Biochemist: We have a nanobody and a target, an SRPBCC domain-containing protein from a Bacteroidota bacterium, possibly one domain of it. Residues are numbered sequentially along each chain, not by an antibody scheme.
Target sequence: MPTIEQTYEMNATPEEVFEALVNADIIQDWSNDEAKMGSEVGAAFSLWGGQMFGTNLEVVKNKKLVQEWCYDQWEKPSKVTFTIKTKGKKTIVDLLHEEVPEKSVNSISDGWDAYYLGAIKKMFEEKK
Starting nanobody sequence: EVQLVESGGGLVQAGGSLRLSCVASGITILSKEMAWYRQPPGNERDWVATIRVFGETYADSVKGRFTVSRDNAKNTLYLQMNSLEPEDTATYYCWDAKRKIWGQGTLVTVSS

Modelled complex:
Amino acid sequence: MPTIEQTYEMNATPEEVFEALVNADIIQDWSNDEAKMGSEVGAAFSLWGGQMFGTNLEVVKNKKLVQEWCYDQWEKPSKVTFTIKTKGKKTIVDLLHEEVPEKSVNSISDGWDAYYLGAIKKMFEEKK
Amino acid sequence: EVQLVESGGGLVQAGGSLRLSCVASGITILSKEMAWYRQPPGNERDWVATIRVFGETYADSVKGRFTVSRDNAKNTLYLQMNSLEPEDTATYYCWDAKRKIWGQGTLVTVSS
């Protein structure tokens, strides 16, 4: 099963980045779609109006979010890890997406940049 | 103005392959949900495949033979069609689900 690894530099604090990952109102702003999300272990989430859904597996406030991601076209869930670190006045987000369906790995990798973490980065660049 | 332009259609023998392209202009990024439809001669337009942020879906008649993909750097949606059958003969259309716009279509003819 393929693994996707990506790294993003965010012009924001770790708190702002974490909120962009777990605050449903902020997610709806950068995704332009309905979302449910929370910051508690065991919390269920949904993205893209329910197309993607899952559960928070591990949460370390402002530092780490691990989620089980489900999509009904996948044979089994995948696992997404966001790791948030500081670098000077900027924040680094490392993405690890494991158990990715092989046939979709390139489209999923592009989707992270076009519609998820890349969209979050763009949001912070536009809010100066 | 946003436009979708399909290309890559043509005449192909049964068992052959074609790759269709749909280039979007007038936008900076493809909509997160895009689709291919086809209209066989004398019939209604049928759904073929949809691509979303993290997944693709296919009509049963094309599963395993067709693959939808995209290249966001080129604002282009693709449909790879393998193991073509005469019943795949149709005009193929690109659909932007968010903007609700169609391309002009590209004709695929599969001879037996």
Which part of the target is in play?

Structural biologist: A patch rich in aromatic residues. Trp48, Tyr71 and Trp74 lie in loops, Gln51, Met52 and Trp69 in strands, and Ser104, Ile108, Gly111, Trp112 and Tyr115 in helices. At one edge, a loop carries Asn32, Asp33 and Glu34, so there is negative charge beside the greasy surface. The starting nanobody has no dependable modelled placement there. Structures and outcomes alike are computed, not measured: a structure prediction model judges each variant's interface against that of the running best.

Biochemist: Start in CDR1, the first binding loop. Is L30F likely to strengthen binding?

Structural biologist: No, it probably weakens it. Both residues are oily, but phenylalanine is flat and aromatic where leucine is branched. Neither version has a pose clear enough to show what residue 30 touches, so the contacts can't explain the predicted loss. Leu30 stays.

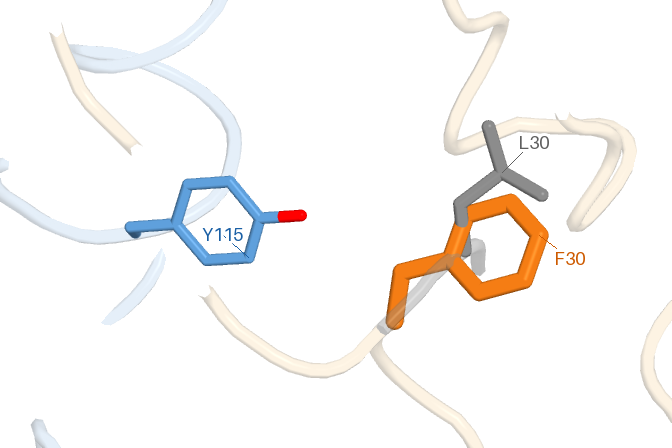
L30F, with the old side chain in gray, the new one in orange and the target's Tyr115 in blue. Dashes in these pictures mark polar contacts in a single prediction; only those that persist from model to model count as bonds in the text.

Biochemist: Next, four mutations together: L30I and S31K in CDR1, F54L and G55W in CDR2. How would they change the interaction with the target?

Structural biologist: They would weaken it, by prediction. The set reshapes oily side chains at 30 and 54, adds a positive charge at 31 and puts a large aromatic ring where glycine had no side chain. With no reliable contacts before or after, the loss can't be assigned to any one of them. The starting sequence remains the running best.

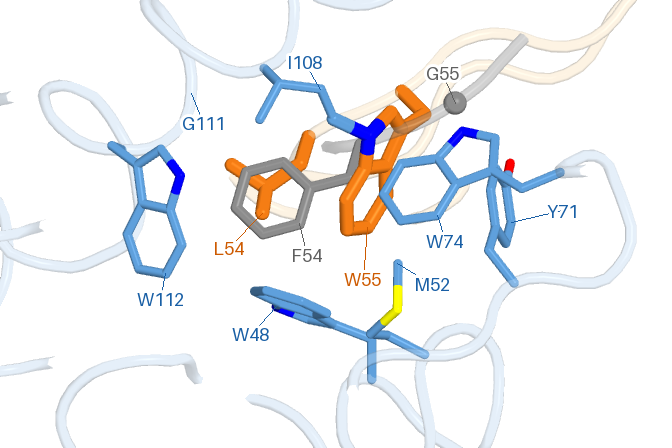
F54L and G55W, drawn with the target's Trp48, Met52, Tyr71, Trp74, Ile108, Gly111 and Trp112.

Biochemist: Now CDR3. What does K98R do to the strength of the complex?

Structural biologist: It weakens it, according to the model. Lysine and arginine are both positively charged, so the change is one of shape and hydrogen-bonding capacity. No trustworthy contact is seen for either, and the reason stays open. Lys98 is kept.

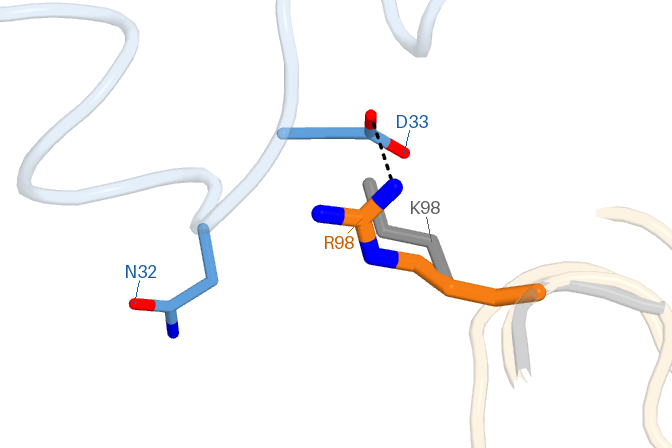
K98R, with the old binder laid onto the new pose and the target's Asn32 and Asp33 shown.

Biochemist: Back to CDR2 for T57D. Gain, loss or no change?

Structural biologist: A predicted gain. Thr57 had no readable contact, whereas Asp57 rests against the target's Gln73. Aspartate is charged and glutamine polar, so the pairing is plausible, though that is an inference. The mutation carries forward, and the running best now has a pose we can read.

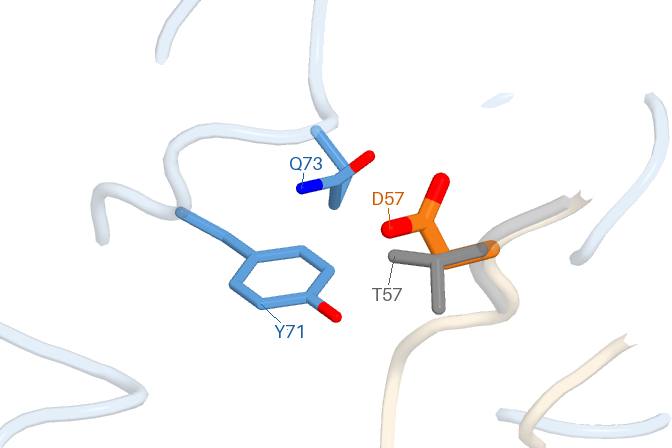
T57D, drawn with the target's Tyr71 and Gln73.

Biochemist: With Asp57 in place, should S31V be considered a gain-of-binding variant?

Structural biologist: No, it is predicted to lose binding, and by a wide margin. Ser31 only grazes the target's Tyr115, and the variant loses its dependable pose altogether. Valine swaps a small polar side chain for an oily one, but so slight a contact doesn't account for so large a drop. Ser31 stays.

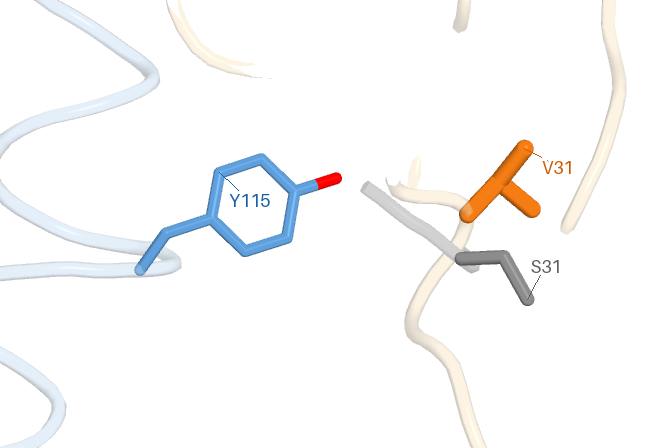
S31V, drawn with the target's Tyr115.

Biochemist: Another group of four: L30P, S31P and E33D in CDR1, with F54L in CDR2. What is the expected affinity change?

Structural biologist: A decrease. In the running best, Leu30 makes a hydrogen bond to the target's Tyr115 through its backbone, and Glu33 hydrogen-bonds to Gln51. Phe54 sits among Trp48, Met52, Trp69, Ile108, Gly111 and Trp112. None of this can be seen reliably in the variant. Two adjacent prolines probably stiffen CDR1, but the four changes can't be separated. The set is dropped.

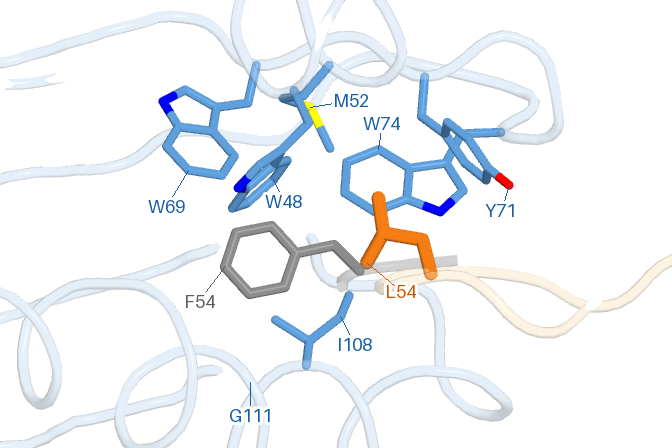
F54L, drawn with the target's Trp48, Met52, Trp69, Tyr71, Trp74, Ile108 and Gly111.

Biochemist: Then take position 54 by itself. Is F54Y likely to strengthen binding?

Structural biologist: No, it probably weakens it. Phe54 is surrounded by the target's Trp48, Met52, Trp69, Ile108, Gly111 and Trp112, while Tyr54 has no settled position. Tyrosine keeps the ring but adds a hydroxyl, and that polar group is likely a poor match for mostly oily surroundings. Phe54 stays.

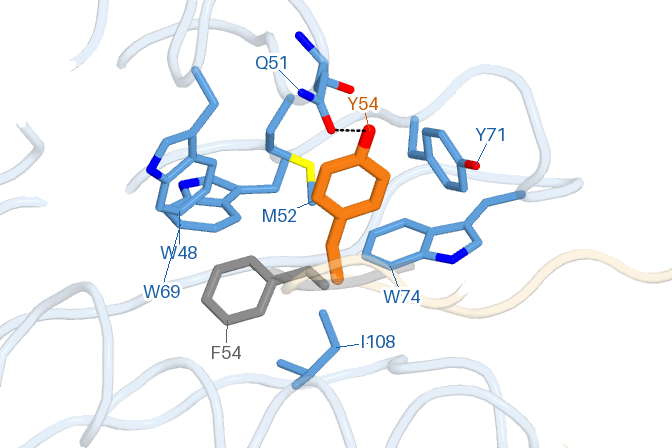
F54Y, drawn with the target's Trp48, Gln51, Met52, Trp69, Tyr71, Trp74 and Ile108.

Biochemist: How would K32W, E33Q, F54Y and G55K, all together, change the interaction?

Structural biologist: They would weaken it greatly, the model suggests. Lys32 forms a salt bridge with the target's Asp33 and also lies against Trp48 and Tyr115. Glu33 hydrogen-bonds to Gln51, Phe54 fills its aromatic site, and Gly55 just brushes Tyr71. The variant has no reliable pose. Tryptophan at 32 can't replace lysine's charge, which may contribute, but the shares are unknown. None of the four is kept.

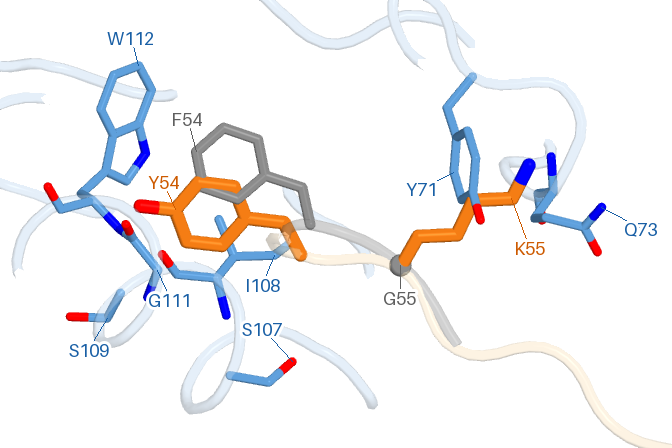
F54Y and G55K, with the variant laid onto the earlier design's pose and the target's Tyr71, Gln73, Ser107, Ile108, Ser109, Gly111 and Trp112 shown.

Biochemist: And E33I, R52V, F54P and K98R as a set? What do they do to the strength of the complex?

Structural biologist: They weaken it severely, again by prediction. Before the change, Glu33 hydrogen-bonds to the target's Gln51 and Arg52 to Tyr71, Phe54 packs in its oily site, and Lys98 lightly meets Asn32. Afterwards no contact can be trusted. Isoleucine and valine can't make side-chain hydrogen bonds, a likely part of the cost, but no single mutation can be blamed. The running best is unchanged.

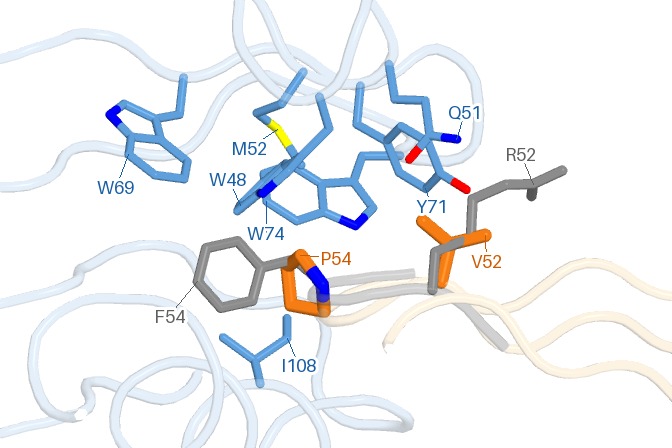
F54P and R52V, with the variant laid onto the earlier design's pose and the target's Trp48, Gln51, Met52, Trp69, Tyr71, Trp74 and Ile108 shown.

Biochemist: Gly55 lies next to Phe54. Gain, loss or no change from G55Y?

Structural biologist: A loss, as modelled. Gly55 has only a faint contact with the target's Tyr71, and Tyr55 gains no dependable one. Tyrosine is far bulkier than glycine, so this pose may lack room for it. Gly55 remains.

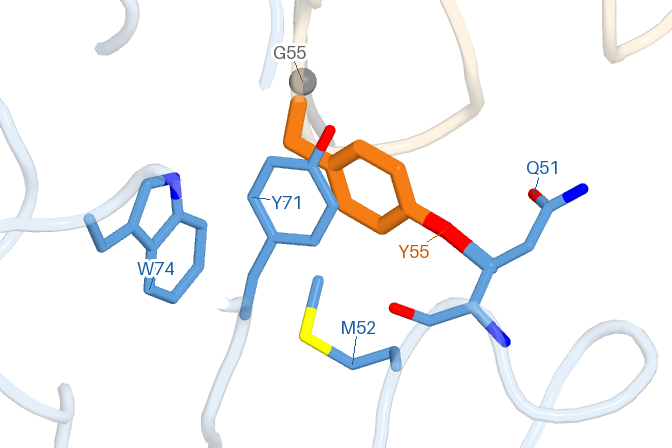
G55Y, drawn with the target's Gln51, Met52, Tyr71 and Trp74.

Biochemist: Should D57A be considered a gain-of-binding variant?

Structural biologist: No, it is expected to lose binding. Asp57 rests on the target's Gln73, and alanine is too short and nonpolar to do the same job. Threonine at this position also ranked below aspartate, so the acidic side chain seems to matter here. Asp57 is retained.

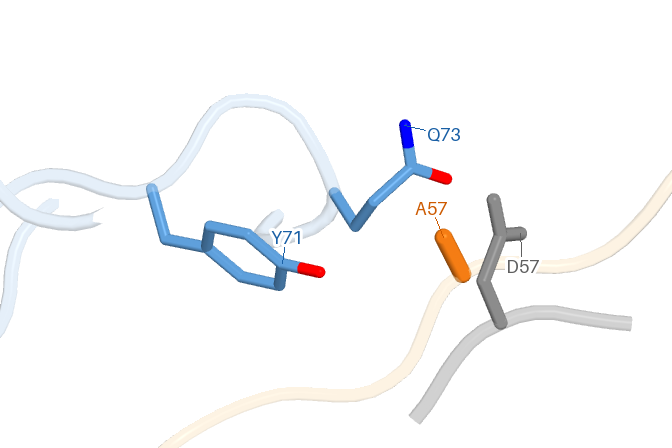
D57A, drawn with the target's Tyr71 and Gln73.

Biochemist: Its neighbour is also acidic. What is the expected affinity change for E56L?

Structural biologist: A large increase. Glu56 hydrogen-bonds to the target's Ser104 and Ser107; Leu56 gives that up and packs on Ser104 instead. Asp57 also picks up a hydrogen bond to Tyr71. A likely reason is that an oily side chain pays less than a charged one to leave water. E56L joins the running best.

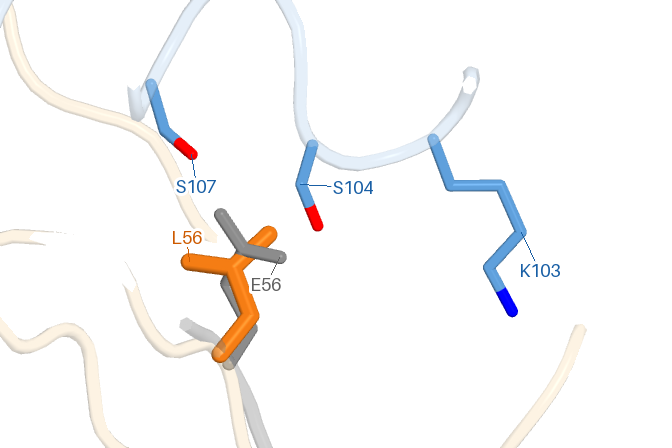
E56L, drawn with the target's Lys103, Ser104 and Ser107.

Biochemist: On that background, are S31D, V53A, D57S and K98R together likely to strengthen binding?

Structural biologist: No, they probably weaken it a great deal. Ser31 makes a backbone hydrogen bond to the target's Tyr115, Val53 packs on Trp48, Gly111 and Tyr115, and Asp57 hydrogen-bonds to Tyr71. Lys98 has no lasting contact. The variant loses its reliable pose. Alanine offers less oily surface than valine, a plausible factor, but the set doesn't isolate it. All four are left out.

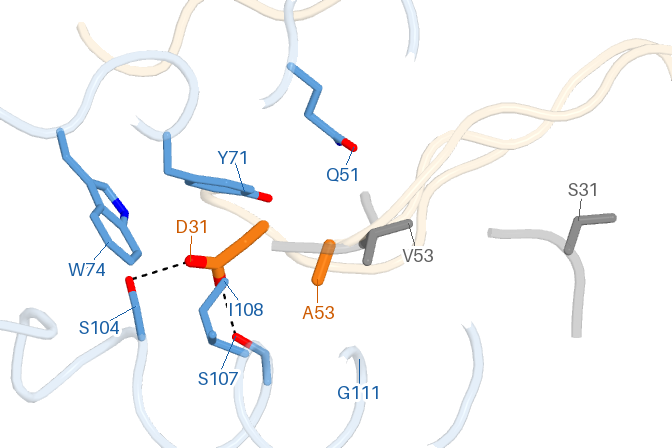
V53A and S31D, drawn with the target's Gln51, Tyr71, Trp74, Ser104, Ser107, Ile108 and Gly111.

Biochemist: S31V again, now with Leu56 present. How would it change the interaction?

Structural biologist: It would weaken it strongly, in the model's view. Ser31's backbone hydrogen bond to the target's Tyr115 is no longer seen with confidence. Since a side-chain swap needn't remove a backbone bond, the contacts leave the size of the loss unexplained. Serine stays.

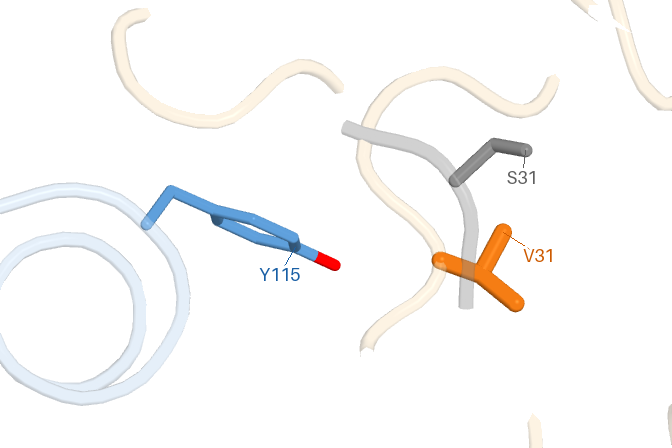
S31V, with the variant laid onto the earlier design's pose and the target's Tyr115 shown.

Biochemist: And L30F on the same background? What does it do to the strength of the complex?

Structural biologist: It weakens it, also by a large predicted margin. Leu30 too has a backbone hydrogen bond to the target's Tyr115, and with Phe30 the pose becomes unreliable. The larger ring may not fit this arrangement of CDR1. Leu30 is kept.

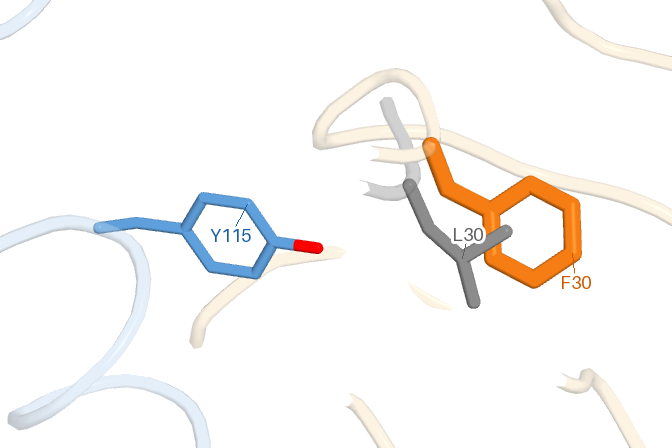
L30F, with the variant laid onto the earlier design's pose and the target's Tyr115 shown.

Biochemist: Now combine L30F and S31V with G55F and K98R. Gain, loss or no change?

Structural biologist: A gain, by prediction, and the whole pose shifts. Phe30 packs on the target's Asn32 and Tyr115. Val31 meets Asn32, Trp48 and Tyr115, and its backbone hydrogen-bonds to Gln51. Phe55 reaches Tyr71, Trp74, Ser104 and Ile108, while Arg98 forms salt bridges with Asp33 and Glu34. Ile29 loses its packing on Ala114 and Tyr115, and Lys32 its packing on Trp48. L30F and S31V each fail alone on this background, so the benefit probably depends on the new pose, though which partners are needed is unknown. All four carry forward.

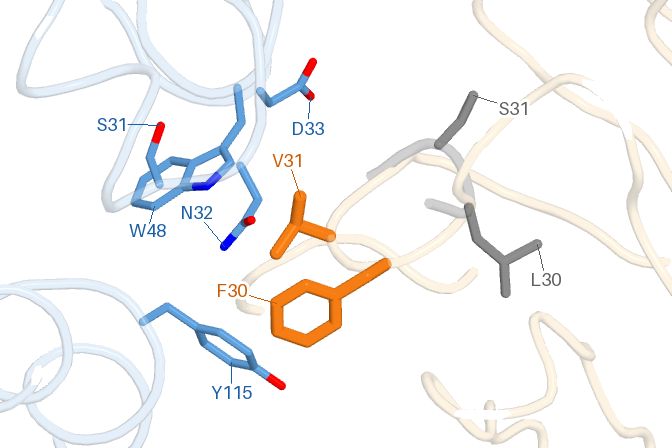
S31V and L30F, with the old binder laid onto the new pose and the target's Ser31, Asn32, Asp33, Trp48 and Tyr115 shown.

Biochemist: In this new pose, should F54Y be considered a gain-of-binding variant?

Structural biologist: No, it is predicted to lose binding, and heavily. Tyr54 still packs on the target's Trp48, Met52, Ile108 and Gly111, and it gains Trp69 while losing Tyr115. So similar a set of contacts doesn't explain the size of the drop, though burying the extra hydroxyl may cost something. Phe54 stays.

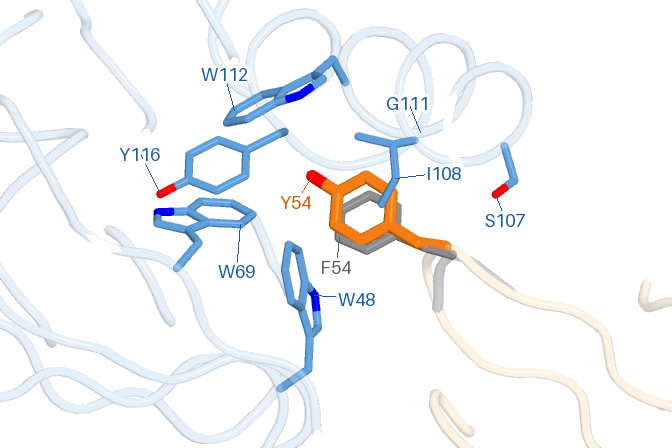
F54Y, drawn with the target's Trp48, Trp69, Ser107, Ile108, Gly111, Trp112 and Tyr116.

Biochemist: Which design comes out best overall?

Structural biologist: The one carrying L30F, S31V, G55F, E56L, T57D and K98R. It ranks far above the start, and its modelled interface is moderately confident. Whether it really binds is unknown.
Best design sequence: EVQLVESGGGLVQAGGSLRLSCVASGITIFVKEMAWYRQPPGNERDWVATIRVFFLDYADSVKGRFTVSRDNAKNTLYLQMNSLEPEDTATYYCWDARRKIWGQGTLVTVSS

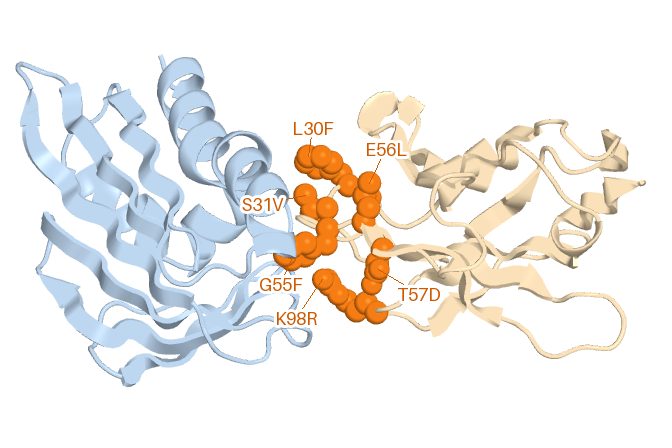
The whole final complex, with the target in pale blue, the binder in pale orange and the side chains that differ from the start as orange spheres.

Biochemist: So what does this target want from a binder?

Structural biologist: The predictions favor an oily, aromatic centre with charge at the edge. Position 54 is the clearest case: phenylalanine sits among the target's Trp48, Met52, Ile108, Gly111 and Tyr115. Tyrosine loses there in two backgrounds, and leucine and proline appear only in losing sets. Val53 supports that centre against Trp48, Gln51 and Tyr115.

Position 55 depends on context. Phenylalanine belongs to the winning set and covers Tyr71 and Trp74, yet tyrosine alone loses in an earlier pose. Positions 30 and 31 teach the same lesson: Phe30 and Val31 look useful together in the shifted pose, but each is costly when introduced alone.

At the acidic edge, positive charge suits the target's Asp33 and Glu34. Lys32 lies against Asp33 and hydrogen-bonds to the backbone of Asn32, while Arg98 bridges both acids. Still, K98R loses by itself in the starting design, so its value isn't independent of its surroundings. Arg52 hydrogen-bonds to Tyr71 and is worth keeping, though its replacement was tried only within a group.

At 56, leucine is favored over glutamate. At 57, aspartate beats both threonine and alanine in the poses where they were compared, but it is not among the main contacts of the final pose, so its role there is less certain.

What to avoid, then, is a polar group on the ring at 54, loss of positive charge near the acidic loop, and prolines in CDR1, with the last two resting on grouped changes alone. It also makes sense to retest a failed mutation once the pose has moved.